# Fitting a minibinder to a greasy, arginine-lined patch on an SRPBCC protein

Leucine, proline and valine side chains favor being buried, while arginines need water or a polar partner. A binder for a surface that mixes the two has to cover the grease without stranding the charges. That was the problem posed by a largely helical site on an SRPBCC family protein from Actinomycetota, tackled here with an 82-residue minibinder.

Target sequence: MQPVTVSIDVPQTPEQVYDFLDVMAHHERFTDHYLTDWRYNGPDHGKGSSATVTAALGGTKTEVTIEVVEVDAPRRIMERNVSAAGRRLAHGTYTIEPLPDGGRRVAFTYSWVRAPLPDRLLAPVVRATMRRANRTVMQRLATELARYAAS

Starting binder: SSEAEEKFVSEVRKLERKAAKAGFDPKDKEKFGEEVKKLAKKYGIDPGIDPEAAFELMKDNPEDFVEELEEEEEEEDDDDDD

In silico complex, binder last:
């Protein structure tokens, strides 16, 4: 399956963006339109921080375990997502790139490592649904970053 | 996934492209379901979905489906029936 990438441009420094994203519990604030029932495990931030959530997409609910597996501060955070009782394995990768005006482009790429057959058969619908949800994630992230930077 | 699953997905995608070109005409739902079931038997695969329910889902989101389908075609070496 083809990955899904969304992005948003923000005025914050790379450290402000990275430090906000690096705390697993902060993710609830900008994903609560489709992720609920957050349960945190492991360290509060950085590699090995983890959460189990309920994801509601396309009228279905599934349990997802999210774990930070790679970090490259202040440029990149990669999460491993496991759902569908292990049948779905994906990466969610945040990247933070400079803009000419001193702001940052924050991108999020969802990549299937293992896709269950139903996902592959309906790939265009699954990708479209994911793209819409993740665009909303980016808009809400920008709002939360503005609050974080002012505090 | 297996080679058989990849071929099954490829053949179902062809049926989906055909349905999309016809505008997801409700009259085609039953035939689409039958063709997917025939392919499932041919490859010995449980699709894990109801093909008619899948048709309805695509019909309910036709513009988004077509956009993503076109993006997928740009990435594939498509239409190899060999």
């Amino acid at each position: 399956m083809q990955p899904v990438t969304v992005s948003i441009d923000v005025p914050q420094t790379p450290e402000q963006v990275y430090d906000f994203l690096d705390v697993m519990a902060h993710h609830e604030r900008f994903t609560d339109h489709y992720l609920t029932d957050w349960r945190y495990n492991g360290p509060d931030h950085g590699k090995g921080s983890s959460a189990t959530v309920t994801a509601a997409l396309g009228g279905t609910k599934t349990e997802v375990t999210i774990e930070v597996v790679e970090v490259d501060a202040p440029r990149r955070i990669m999460e491993r997502n496991v759902s569908a009782a292990g049948r779905r394995l994906a990466h969610g990768t945040y990247t933070i790139e400079p803009l000419p005006d001193g702001g940052r482009r924050v991108a999020f790429t969802y990549s299937w490592v293992r896709a269950p057959l139903p996902d592959r058969l309906l790939a265009p619908v699954v990708r479209a649904t994911m793209r819409r949800a993740n665009r909303t994630v980016m808009q809400r992230l920008a709002t939360e970053l503005a609050r974080y930077a002012a505090s | 996934s297996s080679e058989a699953e990849e071929k099954f997905v490829s053949e179902v995608r062809k049926l989906e492209r055909k349905a999309a070109k016809a505008g997801f005409d409700p009259k085609d739902k039953e035939k689409f379901g039958e063709e997917v079931k025939k392919l499932a038997k041919k490859y010995g695969i449980d699709p894990g979905i109801d093909p008619e329910a899948a048709f309805e889902l695509m019909k309910d989101n036709p513009e988004d489906f077509v956009e993503e389908l076109e993006e997928e075609e740009e990435e594939e070496d498509d239409d190899d029936d060999d």

All structures and outcomes below were computed from predicted interfaces, and none was measured.

The target's hydrophobic patch comprised Leu117, Pro118, Leu121, Leu122, Pro124 and Val125, bordered by Arg120, Arg127, Arg131 and Arg132. The starting binder, our first working design, met it with helices 1, 3 and 4 and a loop. Mutations always refer to the binder.

## Round 1: R13M + P47I + I49M

R13M + P47I + I49M strongly disfavored predicted binding. The binder's Arg13 had hydrogen-bonded to the backbone of target Arg120 and Leu121, which a methionine side chain cannot do. In the binder's loop, Ile49 had covered target Pro118, Leu121 and Leu122, with Pro47 at the fringe. The variant had no reliable pose, so the damage could not be traced to one change.

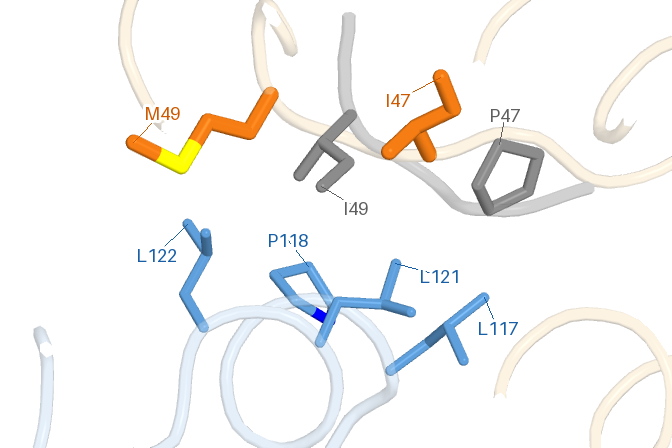
I49M and P47I near target Leu117, Pro118, Leu121 and Leu122, with old side chains gray, new ones orange and target residues blue. The close-ups each come from a single predicted structure, whose polar contacts are dashed; only those that persist from model to model count as bonds in the text.

## Round 2: D46Y + E75Y

Against the working design, D46Y + E75Y computed as flat for binding. The binder's loop residue 46 only grazed target Leu117 in either form, and Tyr75 in helix 4 rested on target Gln2 as the glutamate had. Binder Leu57 lost touch with target Val125. The rings apparently found little to bury, and neither was kept.

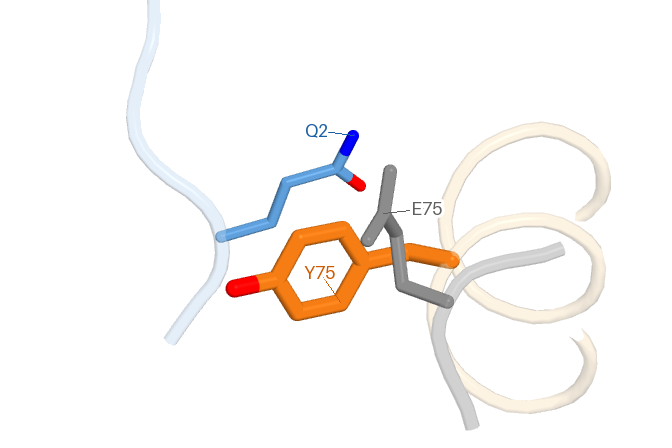
E75Y beside target Gln2.

## Round 3: K18S + M58F

With K18S + M58F swapped in, the binder was predicted to bind much like the working design. Its position 18 made no lasting contact either way. In helix 3, Phe58 kept the methionine's contact with target Leu122 and reached Val125. Binder Glu72 gained a salt bridge to target Arg127, but binder Ala54 left Leu122. Gains and losses may have cancelled, and the starting design stayed.

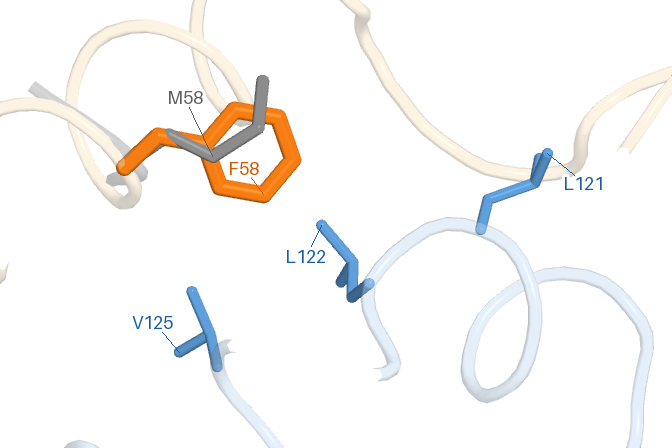
M58F with target Leu121, Leu122 and Val125.

## Round 4: E5K + V12T + E75D

Predicted binding after E5K + V12T + E75D was worse than the working design's. In binder helix 1, Lys5 gave up the glutamate's salt bridge to target Arg120, setting like charges near each other. Thr12 still touched target Leu121, though with a hydroxyl in place of a methyl, and Asp75 still met target Gln2. Binder Ile49 and Leu57 also lost hydrophobic contacts. Both charge and packing plausibly suffered.

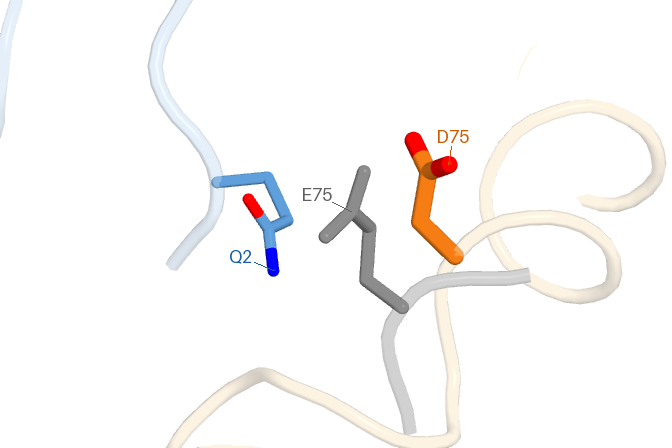
E75D beside target Gln2.

## Round 5: I49F + L57Q

I49F + L57Q favored binding in the model, and this became the working design. The binder's Phe49 covered the same target residues as the isoleucine, Pro118, Leu121 and Leu122, perhaps more fully with its broad ring. Gln57 in helix 3 stayed against target Val125 while offering a polar tip. With the contact partners unchanged, the source of the gain was unclear.

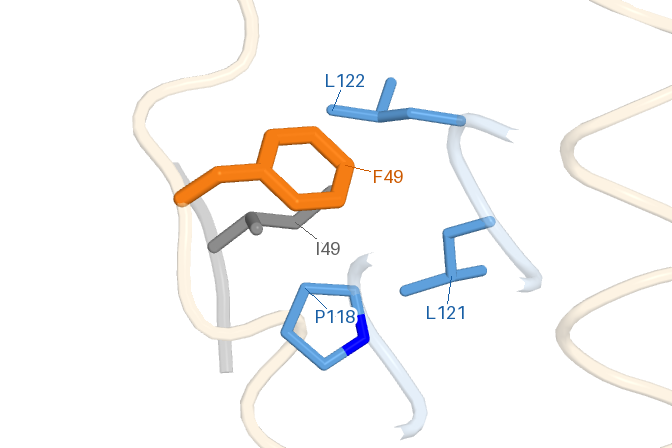
I49F against target Pro118, Leu121 and Leu122.

## Round 6: E16D + P47N + F49L

The computed effect of E16D + P47N + F49L was sharply negative for binding. Binder Glu16, in helix 1, and Pro47 had only skirted the patch, whereas Phe49 had lain on it. No dependable pose emerged. A smaller side chain at 49 or a loop loosened by losing proline could have contributed, as could the shorter acid at 16.

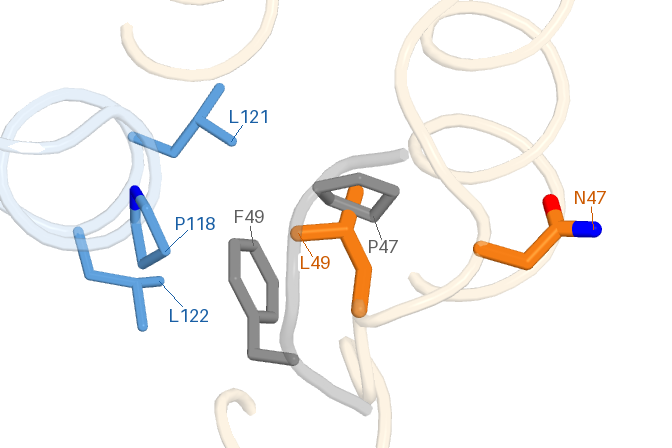
F49L and P47N, laid onto the earlier design's pose, with target Pro118, Leu121 and Leu122.

## Round 7: E16K + D64M + F65K

Swapping in E16K + D64M + F65K gave a far weaker predicted binder. In helix 4, Phe65 had covered target Pro124 and Val125, and Asp64 had paired with target Arg132. The pose shifted: Met64 took over that hydrophobic spot and Lys65 made no stable contact. Lys16 bonded to the target's Leu121 backbone, while binder Arg13 lost its hold. A charge probably made a poor substitute for the buried ring.

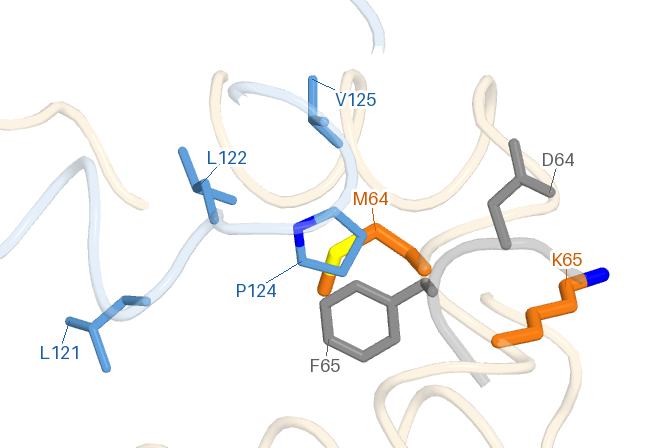
D64M and F65K, with the old binder laid onto the new pose, near target Leu121, Leu122, Pro124 and Val125.

## Round 8: V9I + N61L + D79E

After V9I + N61L + D79E, modelled binding was better than the working design's, and all three were carried forward. In helix 1, Ile9 added target Leu117 to the valine's partners, Arg120 and Leu121. Loop residue Asn61 had merely brushed target Arg132, but Leu61 nestled against Ala128, Thr129 and Arg132. Glu79, like the aspartate, stayed clear of the target.

The binder's Ser1 and Glu6 also gained a hydrogen bond and a salt bridge, respectively, to target Arg120. Extending nonpolar coverage at both ends of the patch likely helped, though no mutation was tested alone.

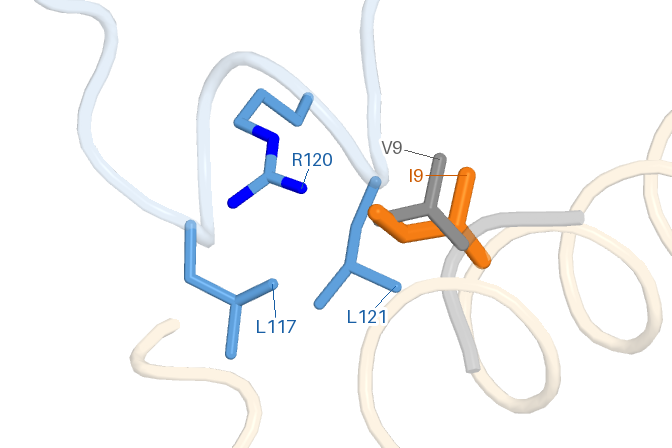
V9I with target Leu117, Arg120 and Leu121.

## Round 9: E6A + R13L + G44A

In the prediction, E6A + R13L + G44A heavily disfavored binding. Ala6 lost the salt bridge to target Arg120, and Leu13 only skimmed target Leu121, without the arginine's backbone hydrogen bonds. Binder loop position 44 had no steady contact before or after. Some new packing appeared elsewhere, but seemingly could not replace those polar anchors.

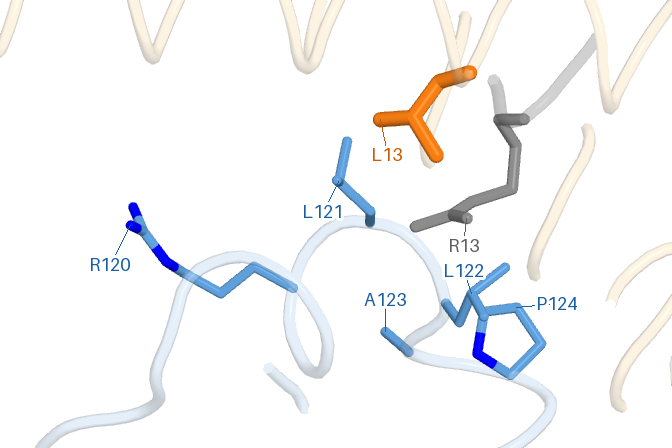
R13L beside the target stretch from Arg120 to Pro124.

## Round 10: F8L + M58E

F8L + M58E came out strongly negative for computed binding. In the working design, binder Phe8 of helix 1 sat on target Leu121, and Met58 on target Val125. The variant docked differently, with Leu8 on target Leu122 and Glu58 against target Arg120. Shrinking one hydrophobic contact and charging another may have undermined the original fit.

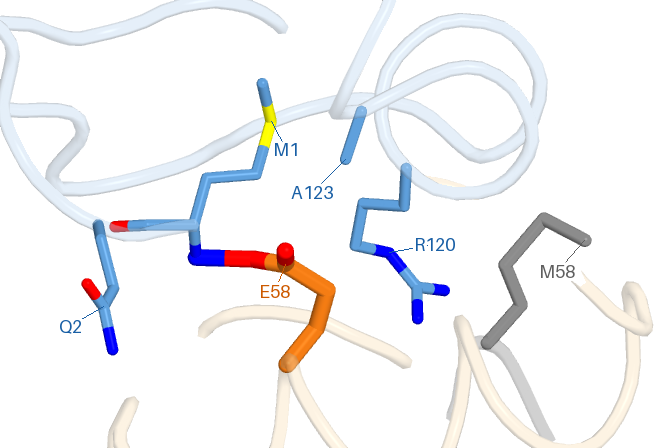
M58E, with the old binder laid onto the new pose, near target Met1, Gln2, Arg120 and Ala123.

## Round 11: E6L + E16A

With E6L + E16A, the binder was expected to be much weaker. No trustworthy pose was found. Leucine could not reproduce binder Glu6's salt bridge to target Arg120. Glu16 had barely reached the target, so its contacts explained little, although losing both acids would reduce attraction to this arginine-rich site.

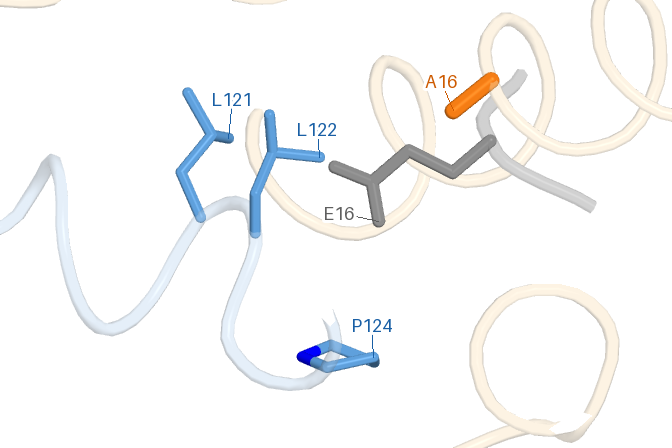
E16A near target Leu121, Leu122 and Pro124.

## Round 12: M58E + E68S

Predicted binding after M58E + E68S fell far below the working design's. Binder Glu68, in helix 4, had lain across target Pro124, Arg127 and Ala128 and formed salt bridges with Arg127 and Arg131. Ser68 hydrogen-bonded to both arginines but offered no charge, while Glu58 put a carboxylate against target Val125. New salt bridges from binder Asp64 and Glu67 to target Arg135 apparently did not compensate.

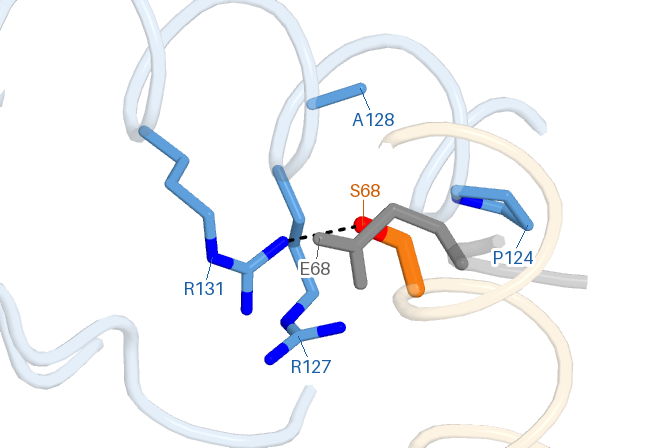
E68S with target Pro124, Arg127, Ala128 and Arg131.

## Round 13: G48L + E68V

G48L + E68V markedly disfavored modelled binding. Leu48 in the binder's loop packed against target Pro118, which the glycine had hardly touched. Val68 preserved the glutamate's packing partners but lost the salt bridges to target Arg127 and Arg131. That suggested charge mattered at 68, although replacing the glycine may also have strained the loop.

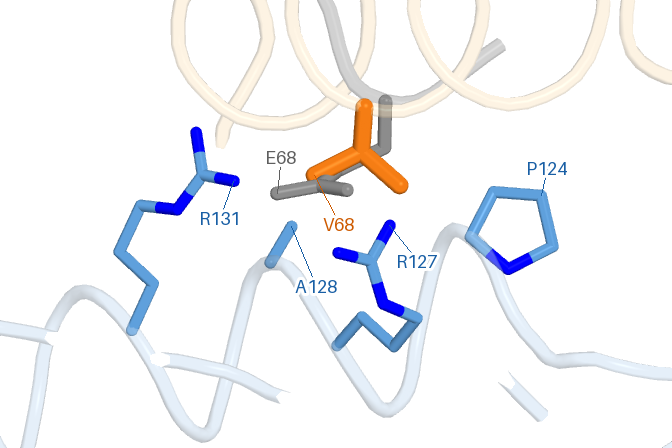
E68V with target Pro124, Arg127, Ala128 and Arg131.

## Round 14: E6A + E16R + L61F

Computed against the working design, E6A + E16R + L61F was deeply negative for binding. Ala6 again forfeited the salt bridge to target Arg120. Arg16 reached target Pro124 and the Leu121 backbone, but binder Arg13 lost its backbone bonds, perhaps through competition. Phe61 kept only target Arg132 among the leucine's partners, so the larger side chain seemed to fit less well.

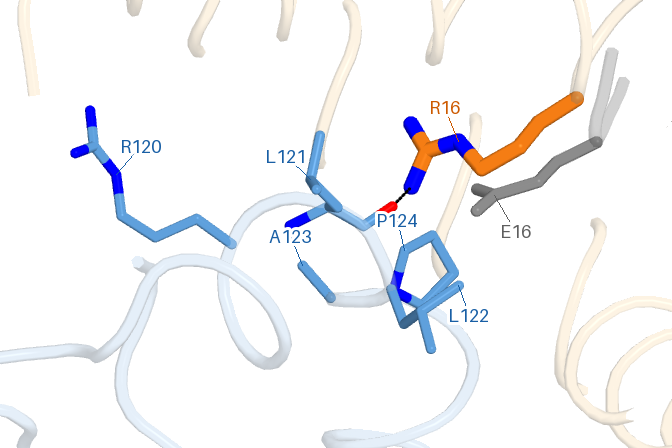
E16R beside the target stretch from Arg120 to Pro124.

## Round 15: E16Q + E68S

Swapping in E16Q + E68S left a much weaker binder in the model. Gln16 gained a hydrogen bond to the target's Leu121 backbone. Ser68 touched target Pro124 and hydrogen-bonded to Arg131, but the salt bridges were gone, as was binder Gln57's hydrogen bond to target Thr129. Neutral polar groups appeared to be poor replacements for these acids.

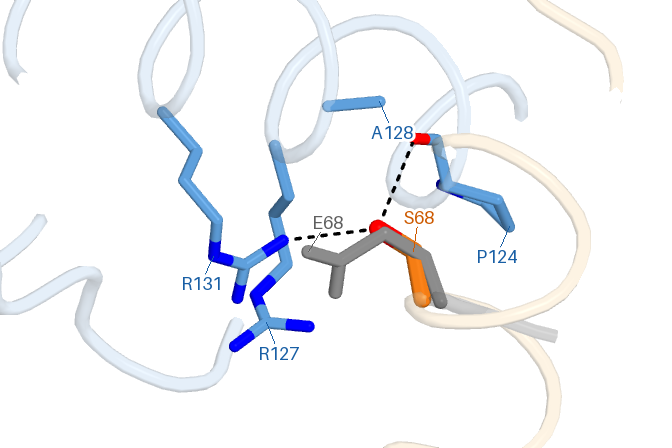
E68S near target Pro124, Arg127, Ala128 and Arg131.

## Round 16: R13L + L61V

Binding after R13L + L61V was predicted to be far worse than the working design's. Leu13 retained contact with target Pro124 but could not bond to the neighboring backbone. The shorter Val61 scarcely reached target Ala128 and lost Thr129 and Arg132. Either loss could have been costly.

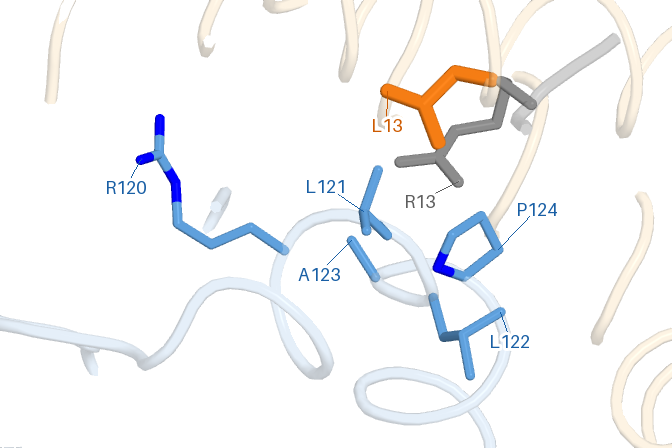
R13L next to target residues Arg120 through Pro124.

## Round 17: E16V + F49Y

E16V + F49Y strongly disfavored predicted binding. The variant had no convincing pose. Tyrosine may have brought a hydroxyl into the nonpolar surroundings of target Pro118, Leu121 and Leu122. However, every variant that replaced binder Glu16 fared badly, so the ring change could not be singled out.

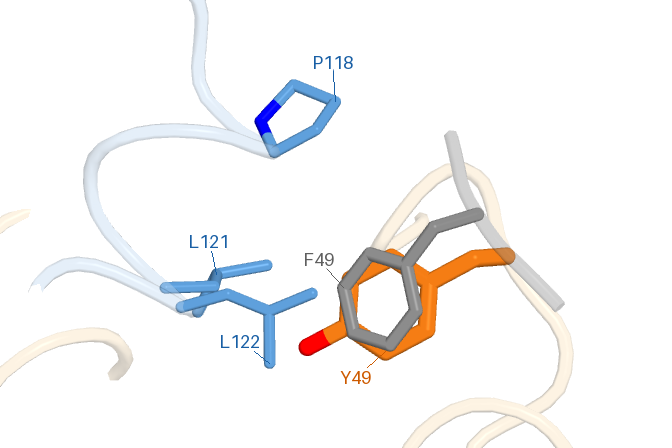
F49Y with target Pro118, Leu121 and Leu122.

## What this target wants from a binder

The best design came from round 8 and carried V9I + I49F + L57Q + N61L + D79E. Its predicted binding was far better than the starting binder's, and its interface was modelled with confidence.

Final binder: SSEAEEKFISEVRKLERKAAKAGFDPKDKEKFGEEVKKLAKKYGIDPGFDPEAAFEQMKDLPEDFVEELEEEEEEEDDEDDD

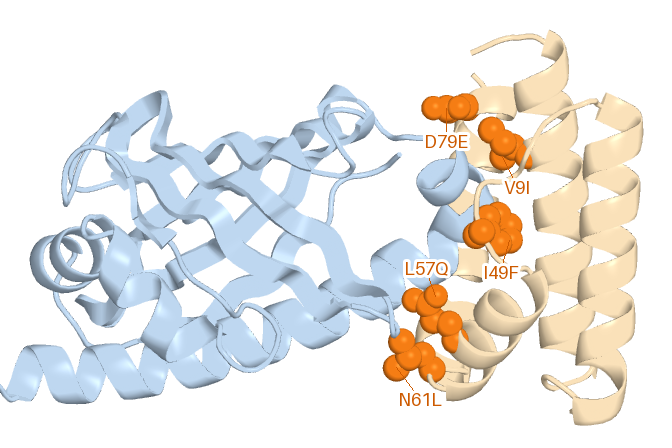
The whole final complex, with the target pale blue, the binder pale orange and side chains that differ from the start as orange spheres.

The predictions favored a hydrophobic center. Binder Phe8, Ile9, Val12 and Phe49 gathered around target Leu121, while Met58, Phe65 and Leu69 covered target Pro124 and Val125. Leucine at binder position 61 extended the packing to target Ala128, Thr129 and Arg132, where valine and phenylalanine made less contact.

Around that center, they favored matched polar groups: binder Glu5 and Glu6 for target Arg120, binder Glu68 for target Arg127 and Arg131, binder Arg13 for the target's backbone at 120 and 121, and binder Gln57 for target Thr129.

Because mutations always came in groups, the cautions are inferences. The predictions argued against charges at binder positions 58 and 65, against trading Arg13 for a hydrophobic residue, and against removing the acids that faced the target's arginines. They also favored leaving binder Glu16 in place, though its faint contacts never showed why.